The target is an acyl carrier protein from Alphaproteobacteria, a member of the family that carries growing fatty acid chains between enzymes. The site is a mostly helical surface where hydrophobic side chains lie among charged ones.

Target sequence: MSADSETSQEPVAEGAKAAAKPLPSRAVIDETLRSILVDVLGLDADDVETFDRDTGLFGELPELDSMAVAGLLTEIEDRLEIVIEDDEVDGEMLETFGGLMDFIETKTLLD

The binder is a nanobody, with this starting sequence: EVQLVESGGGLVQAGGSLRLSCAASGFTVSDGTTYWYRQAPGKQRVVVASIFSFGLTLYSNSVKGRFTISRDNAKNTVYLQMNSLKPEDTAVYYCARDYYDDDEYYLHWGQGTQVTVSS

All structures and binding effects described here are predicted by computation, and none is measured. Numbering runs sequentially along each chain, without an antibody scheme. Substitutions fall in the binder's three variable loops, CDR1 to CDR3. Each design is built from and compared with the baseline, the best design so far.

## Design 1

Q: In CDR3, binder Tyr105 rests against target Arg26, and binder Leu107 makes a backbone hydrogen bond to target Ser8. What is the expected outcome of Y105R with L107K?

A: Binding is expected to be impaired, and no reliable pose emerges. Added positive charge near target Arg26 may be unfavorable, though the two effects cannot be separated.

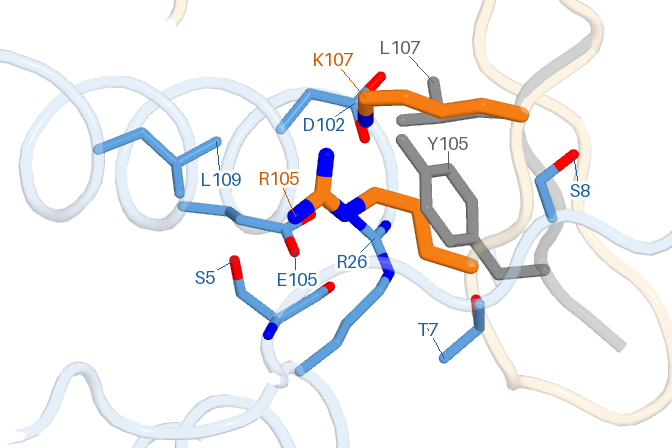
Y105R and L107K near target Ser8, Arg26 and Glu105, with old side chains gray, new ones orange and target residues blue. Throughout, dashed lines are the polar contacts of just the one model drawn; the text goes by what most predictions agree on, which may be fewer bonds.

## Design 2

Q: Binder Leu58, in CDR2, touches target Glu88, Phe103, Thr106, Lys107 and Leu110. Does L58W retain, exceed or fall short of the baseline's modelled binding?

A: It is predicted to fall short, with no dependable placement. Tryptophan is probably too bulky for such a closely surrounded position.

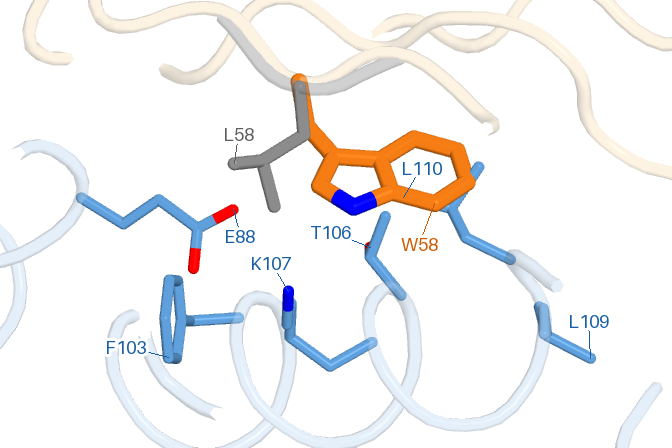
L58W among target Glu88, Phe103, Thr106 and Lys107.

## Design 3

Q: Binder Leu58 lies against the target helix bearing Phe103, and binder Tyr105 against target Arg26. If L58W and Y105H are combined, is binding expected to suffer?

A: Yes, modelled binding suffers, and the pose is uncertain. Histidine does not appear to offset the tryptophan's cost.

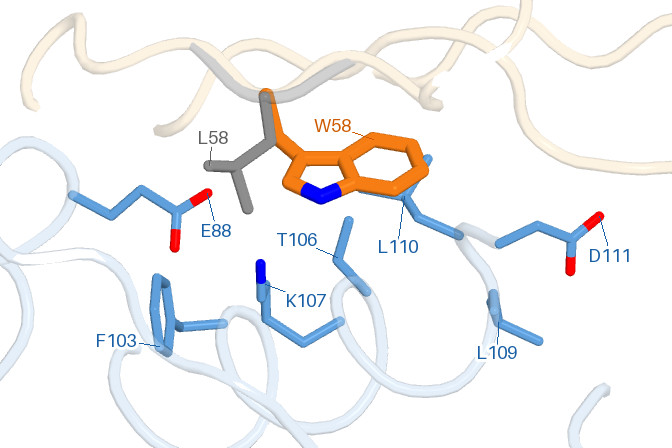
L58W beside target Phe103, Lys107 and Leu110.

## Design 4

Q: In CDR2, binder Phe54 covers target Glu92, Met93 and Gly99, while binder Tyr59 only grazes target Leu110. Is the design with F54V and Y59S expected to bind less well than the baseline?

A: Yes, it is predicted to bind less well, and no clear pose forms. Valine may be too short to cover the patch, although the serine could also contribute.

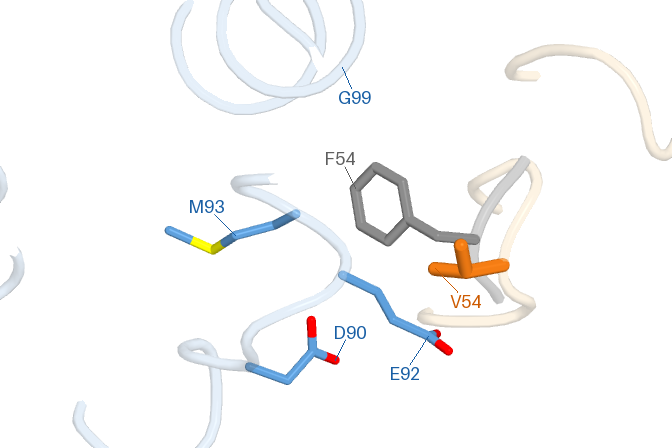
F54V near target Glu92, Met93 and Gly99.

## Design 5

Q: Binder Phe52, in CDR2, meets target Asp102, Phe103 and Thr106, and binder Tyr105 meets target Arg26. Assuming F52D and Y105Q are introduced, is binding predicted to drop?

A: Yes, it is predicted to drop, leaving the new contacts unresolved. Aspartate may be repelled by target Asp102, but either substitution could be costly.

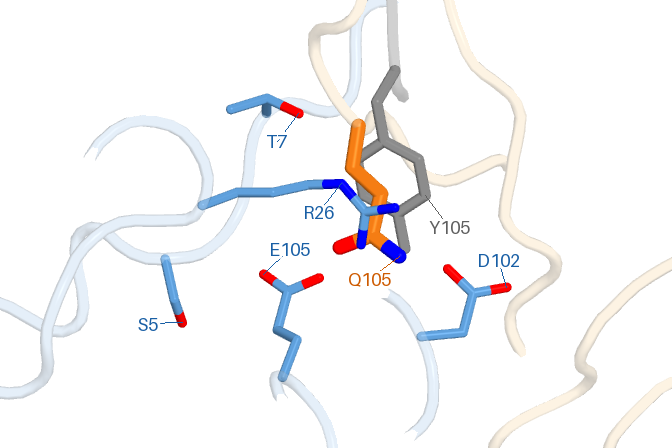
Y105Q near target Arg26, Asp102 and Glu105.

## Design 6

Q: Binder Phe27, in CDR1, has no lasting target contact, while binder Leu56, in CDR2, touches target Glu88 and Phe103. What is expected of F27M with L56M?

A: Binding is predicted to improve, and both substitutions enter the baseline. The pose shifts, and binder Met56 keeps the leucine's partners while also reaching target Met93. Its longer, flexible chain may help, but an indirect effect of F27M on loop shape is also possible.

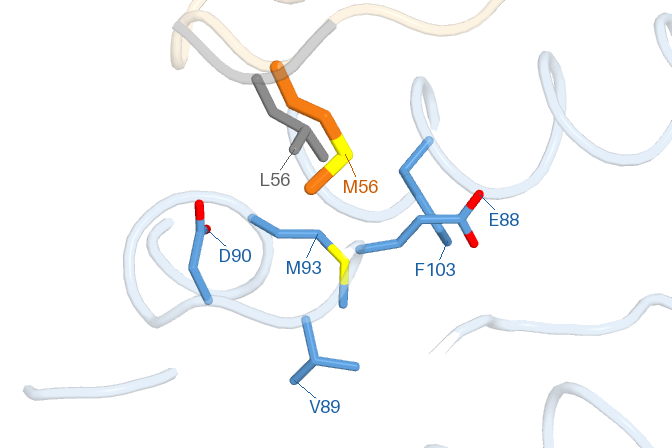
L56M beside target Glu88, Met93 and Phe103.

## Design 7

Q: Binder Tyr105 now hydrogen-bonds to target Glu105 as well as leaning on target Arg26. Does Y105Q alone retain, exceed or fall short of the baseline's computed binding?

A: The prediction is that it falls short, without a settled pose. Glutamine can form hydrogen bonds, so the missing feature may be tyrosine's reach or its broad ring.

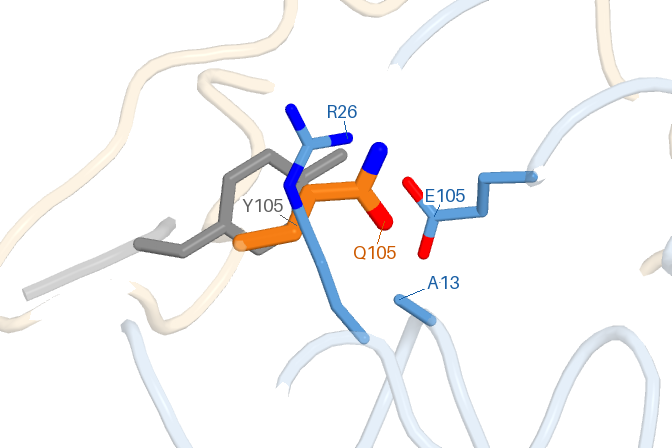
Y105Q near target Ala13, Arg26 and Glu105.

## Design 8

Q: Binder Phe54 covers target Glu92, Met93 and Gly99. Binder Tyr100, in CDR3, touches target Arg26 and Arg53, hydrogen-bonding to the former. If F54H and Y100D are made, is binding expected to suffer?

A: Yes, computed binding suffers. In a shifted pose, binder Asp100 forms a salt bridge with target Arg53, but binder His54 keeps only target Glu92, and binder Tyr105 loses its bond to target Glu105. The new charge pair apparently cannot repay the lost contacts.

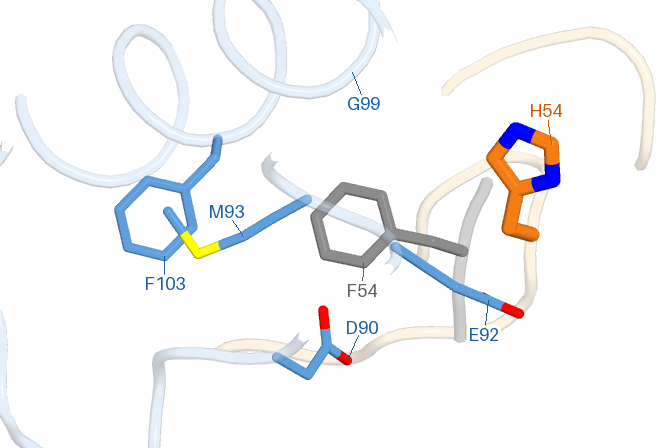
F54H near target Glu92, Met93 and Gly99.

## Design 9

Q: Binder Met56 touches target Glu88, Met93 and Phe103, and binder Leu58 shares the first and last of these. Is the design with M56L and L58F expected to bind less well than the baseline?

A: Yes, it is predicted to bind much less well, with no trustworthy pose. A rigid ring at binder position 58 may crowd the helix, as suspected for tryptophan, but this pair does not isolate it.

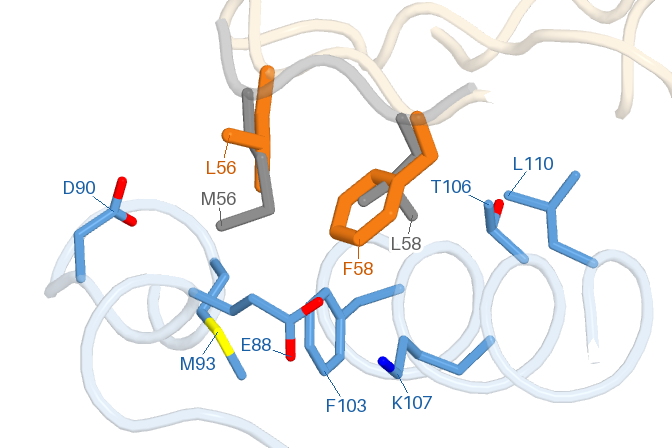
L58F and M56L among target Glu88, Met93, Phe103 and Thr106.

## Design 10

Q: Binder Tyr35, in CDR1, touches and hydrogen-bonds to target Thr106, while binder Leu107 now lacks a consistent partner. Assuming Y35T and L107W are introduced, is binding predicted to drop?

A: Yes, it is predicted to drop sharply, and the binder cannot be placed reliably. Threonine's hydroxyl probably cannot reach as far as tyrosine's, and the added tryptophan may also disturb CDR3.

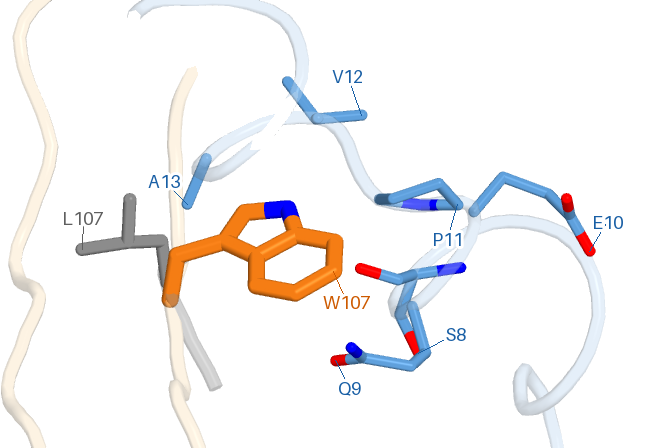
L107W near the target stretch from Ser8 to Ala13.

## Design 11

Q: Binder Phe52 sits against target Asp102, Phe103 and Thr106. What is the expected outcome of F52L?

A: Modelled binding improves, and F52L joins the baseline. Leucine keeps the same partners as the pose adjusts. Binder Tyr35 gains contact with target Leu109 but loses its hydrogen bond to target Thr106. Also lost are binder Thr33's bond to target Asp102 and binder Leu58's contact with target Leu110. A smaller hydrophobic group may fit the helix better, though the contacts alone do not explain the gain.

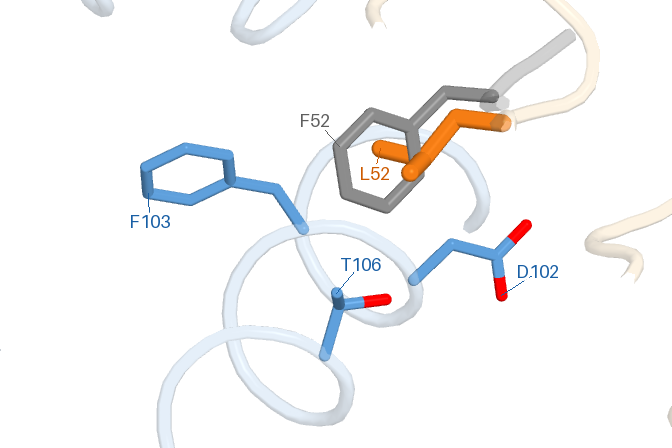
F52L against target Asp102, Phe103 and Thr106.

## Design 12

Q: Binder Leu52 now rests on target Asp102, Phe103 and Thr106. Does L52D retain, exceed or fall short of the baseline's modelled binding?

A: It is predicted to fall far short, with no well-defined pose. Aspartate is roughly leucine's shape, so the likely trouble is burying a negative charge beside target Asp102.

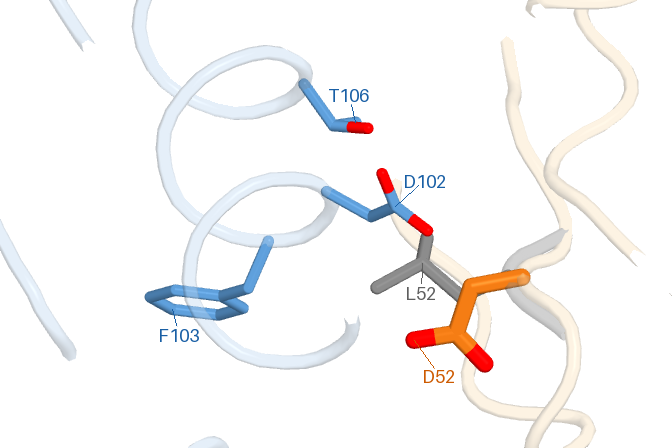
L52D beside target Asp102, Phe103 and Thr106.

## Design 13

Q: If L52K replaces the same binder leucine, offering a positive charge to its target partners Asp102, Phe103 and Thr106, is binding expected to suffer?

A: Yes, modelled binding suffers greatly, and no convincing pose appears. Since both charges fare poorly, the position seems to need nonpolar packing despite the neighboring acid.

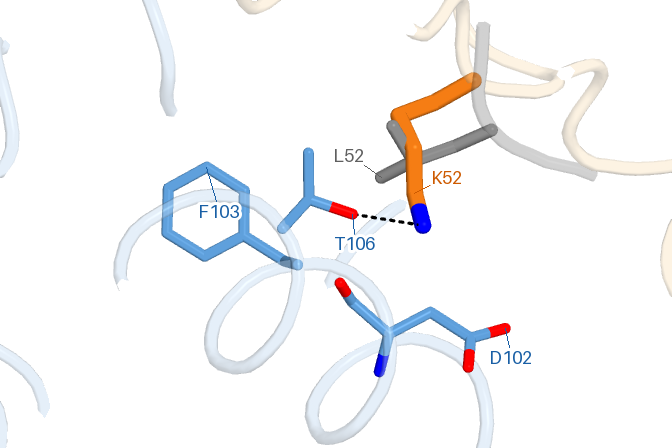
L52K beside target Asp102, Phe103 and Thr106.

## Design 14

Q: The binder's own Tyr99 and Asp102, both in CDR3, make no persistent target contact. Is the design with Y99R and D102P expected to bind less well than the baseline?

A: No, it is predicted to bind much better, and both substitutions enter the baseline. In a shifted pose, binder Arg99 lies against target Arg53 despite their like charges, and binder Pro102 meets target Asp52. Binder Tyr100 gains packing and a hydrogen bond with target Asp30, and binder Tyr35 regains its bond to target Thr106. Binder Asp98 escapes the like charge of target Asp102, while binder Tyr105 leaves target Arg26.

Arginines can stack their flat ends, and proline stiffens a backbone, so the pair may hold CDR3 in a better-fitting shape.

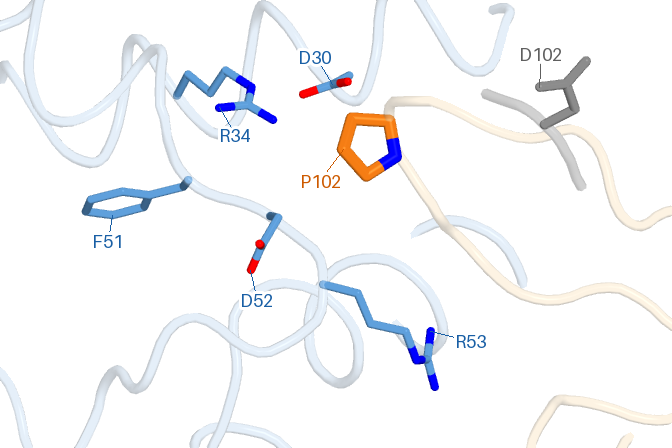
D102P near target Phe51, Asp52 and Arg53.

## Design 15

Q: Binder Tyr35 touches target Thr106 and Leu109, hydrogen-bonding to the threonine. Assuming Y35S is introduced, is binding predicted to drop?

A: Yes, a large drop is predicted, and the pose becomes uncertain. Serine, like threonine earlier, keeps a hydroxyl, which suggests that the ring is needed both to pack and to carry that hydroxyl to its partner.

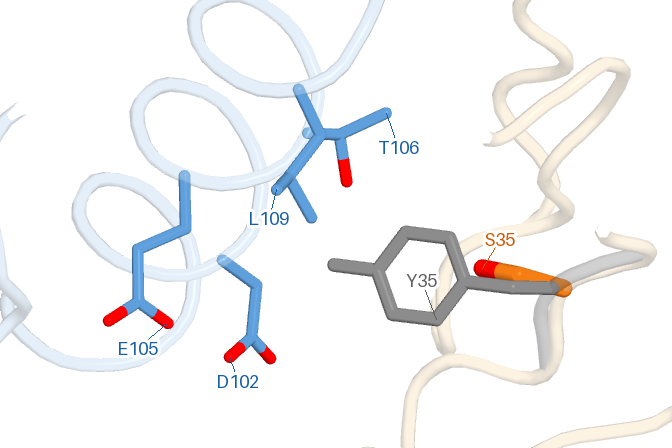
Y35S near target Thr106 and Leu109.

## Design 16

Q: Binder Arg99 lies against the similarly charged target Arg53. What is expected of the reversion R99Y?

A: Binding is predicted to be much impaired. The tyrosine finds no stable partner and the pose moves. Binder Tyr105 returns to target Arg26, but binder Tyr100 loses its packing with target Asp30 and Phe97 and its backbone bond to target Arg53. Binder Arg99 therefore matters even with the proline present, perhaps by positioning its neighbor.

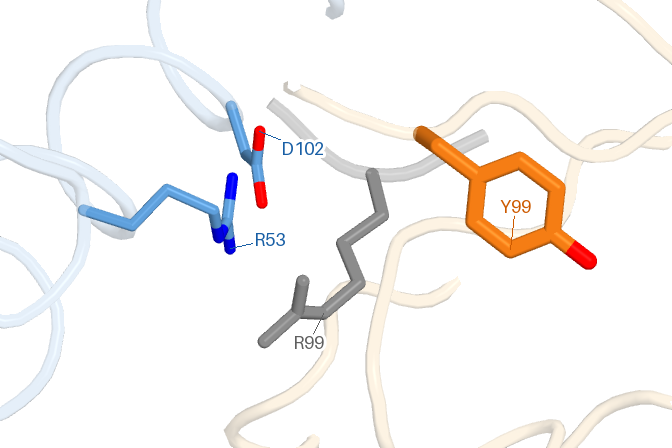
R99Y near target Arg53 and Asp102.

## Design 17

Q: Binder Asp31, in CDR1, just brushes target Arg53. Binder Tyr100 nestles among target Arg26, Asp30, Arg53, Phe97, Gly98 and Met101. Does D31Q with Y100R retain, exceed or fall short of the baseline's computed binding?

A: It is expected to fall short. Binder Gln31 has no regular contact, and binder Arg100 keeps only the like-charged target Arg53. The shifted CDR3 gains backbone hydrogen bonds to target Arg26 and Ala27, but binder Tyr35 leaves target Thr106 and binder Met56 leaves target Glu88. Losing the enclosed tyrosine is the likelier cause, though it is not isolated.

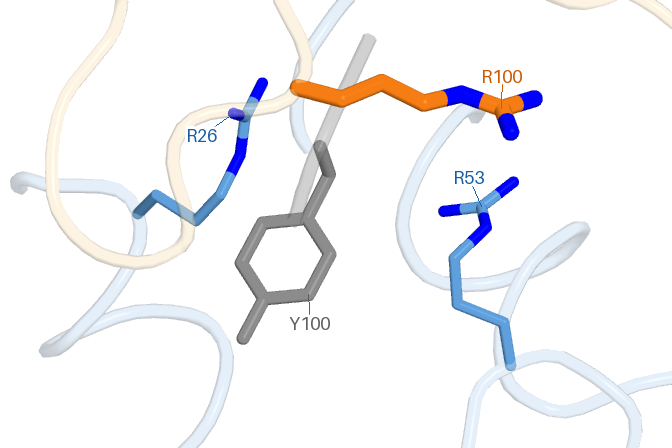
Y100R near target Arg26 and Arg53.

## Design 18

Q: Binder Met56 now touches target Glu88 and Phe103. If M56L is made alone, is binding expected to suffer?

A: No, it is predicted to hold steady, and the baseline keeps methionine. Leucine reaches the same partners, so either hydrophobic chain seems adequate. This points to L58F as the problem in design 9, although that baseline is different.

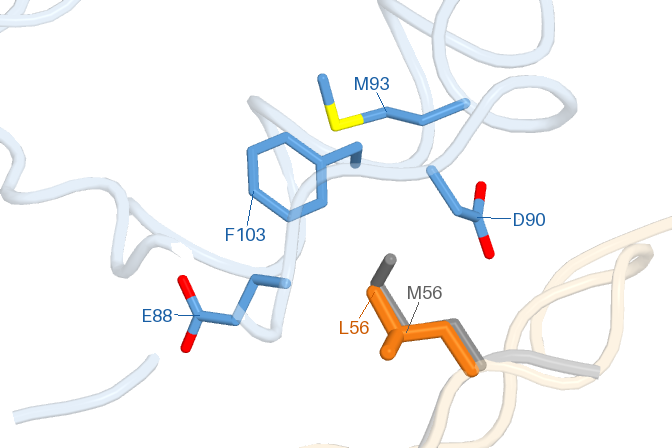
M56L beside target Glu88, Met93 and Phe103.

## Design 19

Q: Binder Met56 touches target Glu88 and Phe103. Binder Tyr100 hydrogen-bonds to target Asp30 and Arg34, with backbone bonds to target Arg53 and Asp102. Is the design with M56L and Y100F expected to bind less well than the baseline?

A: Yes, its predicted binding declines. The pose shifts, leaving binder Leu56 only target Phe103, and binder Phe100 only target Arg53. Binder Asp101 gains a backbone bond to target Arg26, but binder Tyr35 loses its hydrogen bond, binder Arg99 leaves target Arg53, and binder Asp98 again approaches target Asp102. Because M56L alone is about neutral, the missing tyrosine hydroxyl is the probable cause.

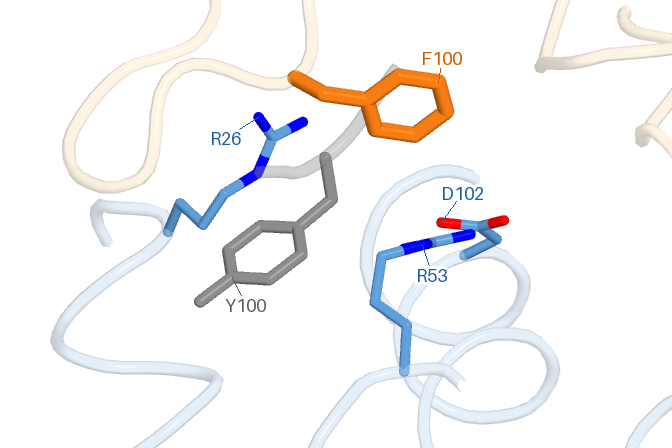
Y100F near target Arg26, Arg53 and Asp102.

## What the predictions favor

The best overall is design 14, which carries F27M, F52L, L56M, Y99R and D102P and is predicted to bind far better than the starting nanobody.

Final sequence: EVQLVESGGGLVQAGGSLRLSCAASGMTVSDGTTYWYRQAPGKQRVVVASILSFGMTLYSNSVKGRFTISRDNAKNTVYLQMNSLKPEDTAVYYCARDRYDPDEYYLHWGQGTQVTVSS

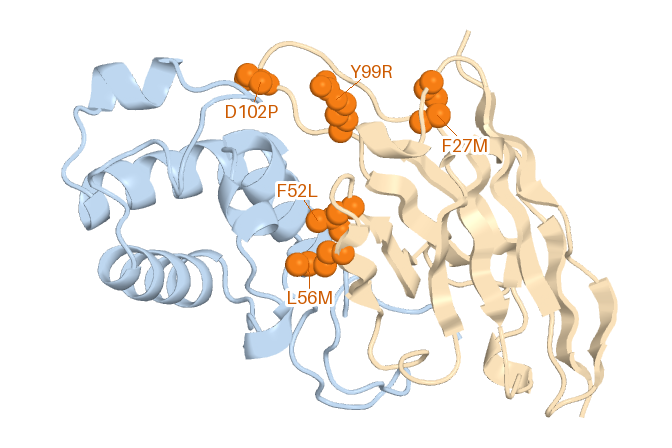
The final complex, with the target pale blue, the binder pale orange and side chains that differ from the start as orange spheres.

Along the target helix bearing Phe103 and Thr106, the predictions favor medium-sized hydrophobic side chains: leucine at binder positions 52 and 58, and methionine or leucine at 56. Around these, binder Tyr35 reaches target Thr106 and Leu109, binder Phe54 covers the patch at target Met93, and the binder's framework Val47, never varied, meets target Leu109 and Leu110.

In binder CDR3, they favor tyrosine at 100, with its hydroxyl available to target Asp30 and Arg34, and arginine at 99. Binder Pro102 and Met27 are carried along without separate evidence of benefit. Binder Tyr105 is preferred to glutamine in an earlier pose, though it is not among the final contacts.

The predictions disfavor either charge at binder position 52, aromatic bulk at 58, short side chains at 35 and loss of the tyrosine at 100. Smaller residues at 54 also look unfavorable, though only paired substitutions test them. Shape and hydrogen-bond reach appear to be better guides to this surface than charge matching alone.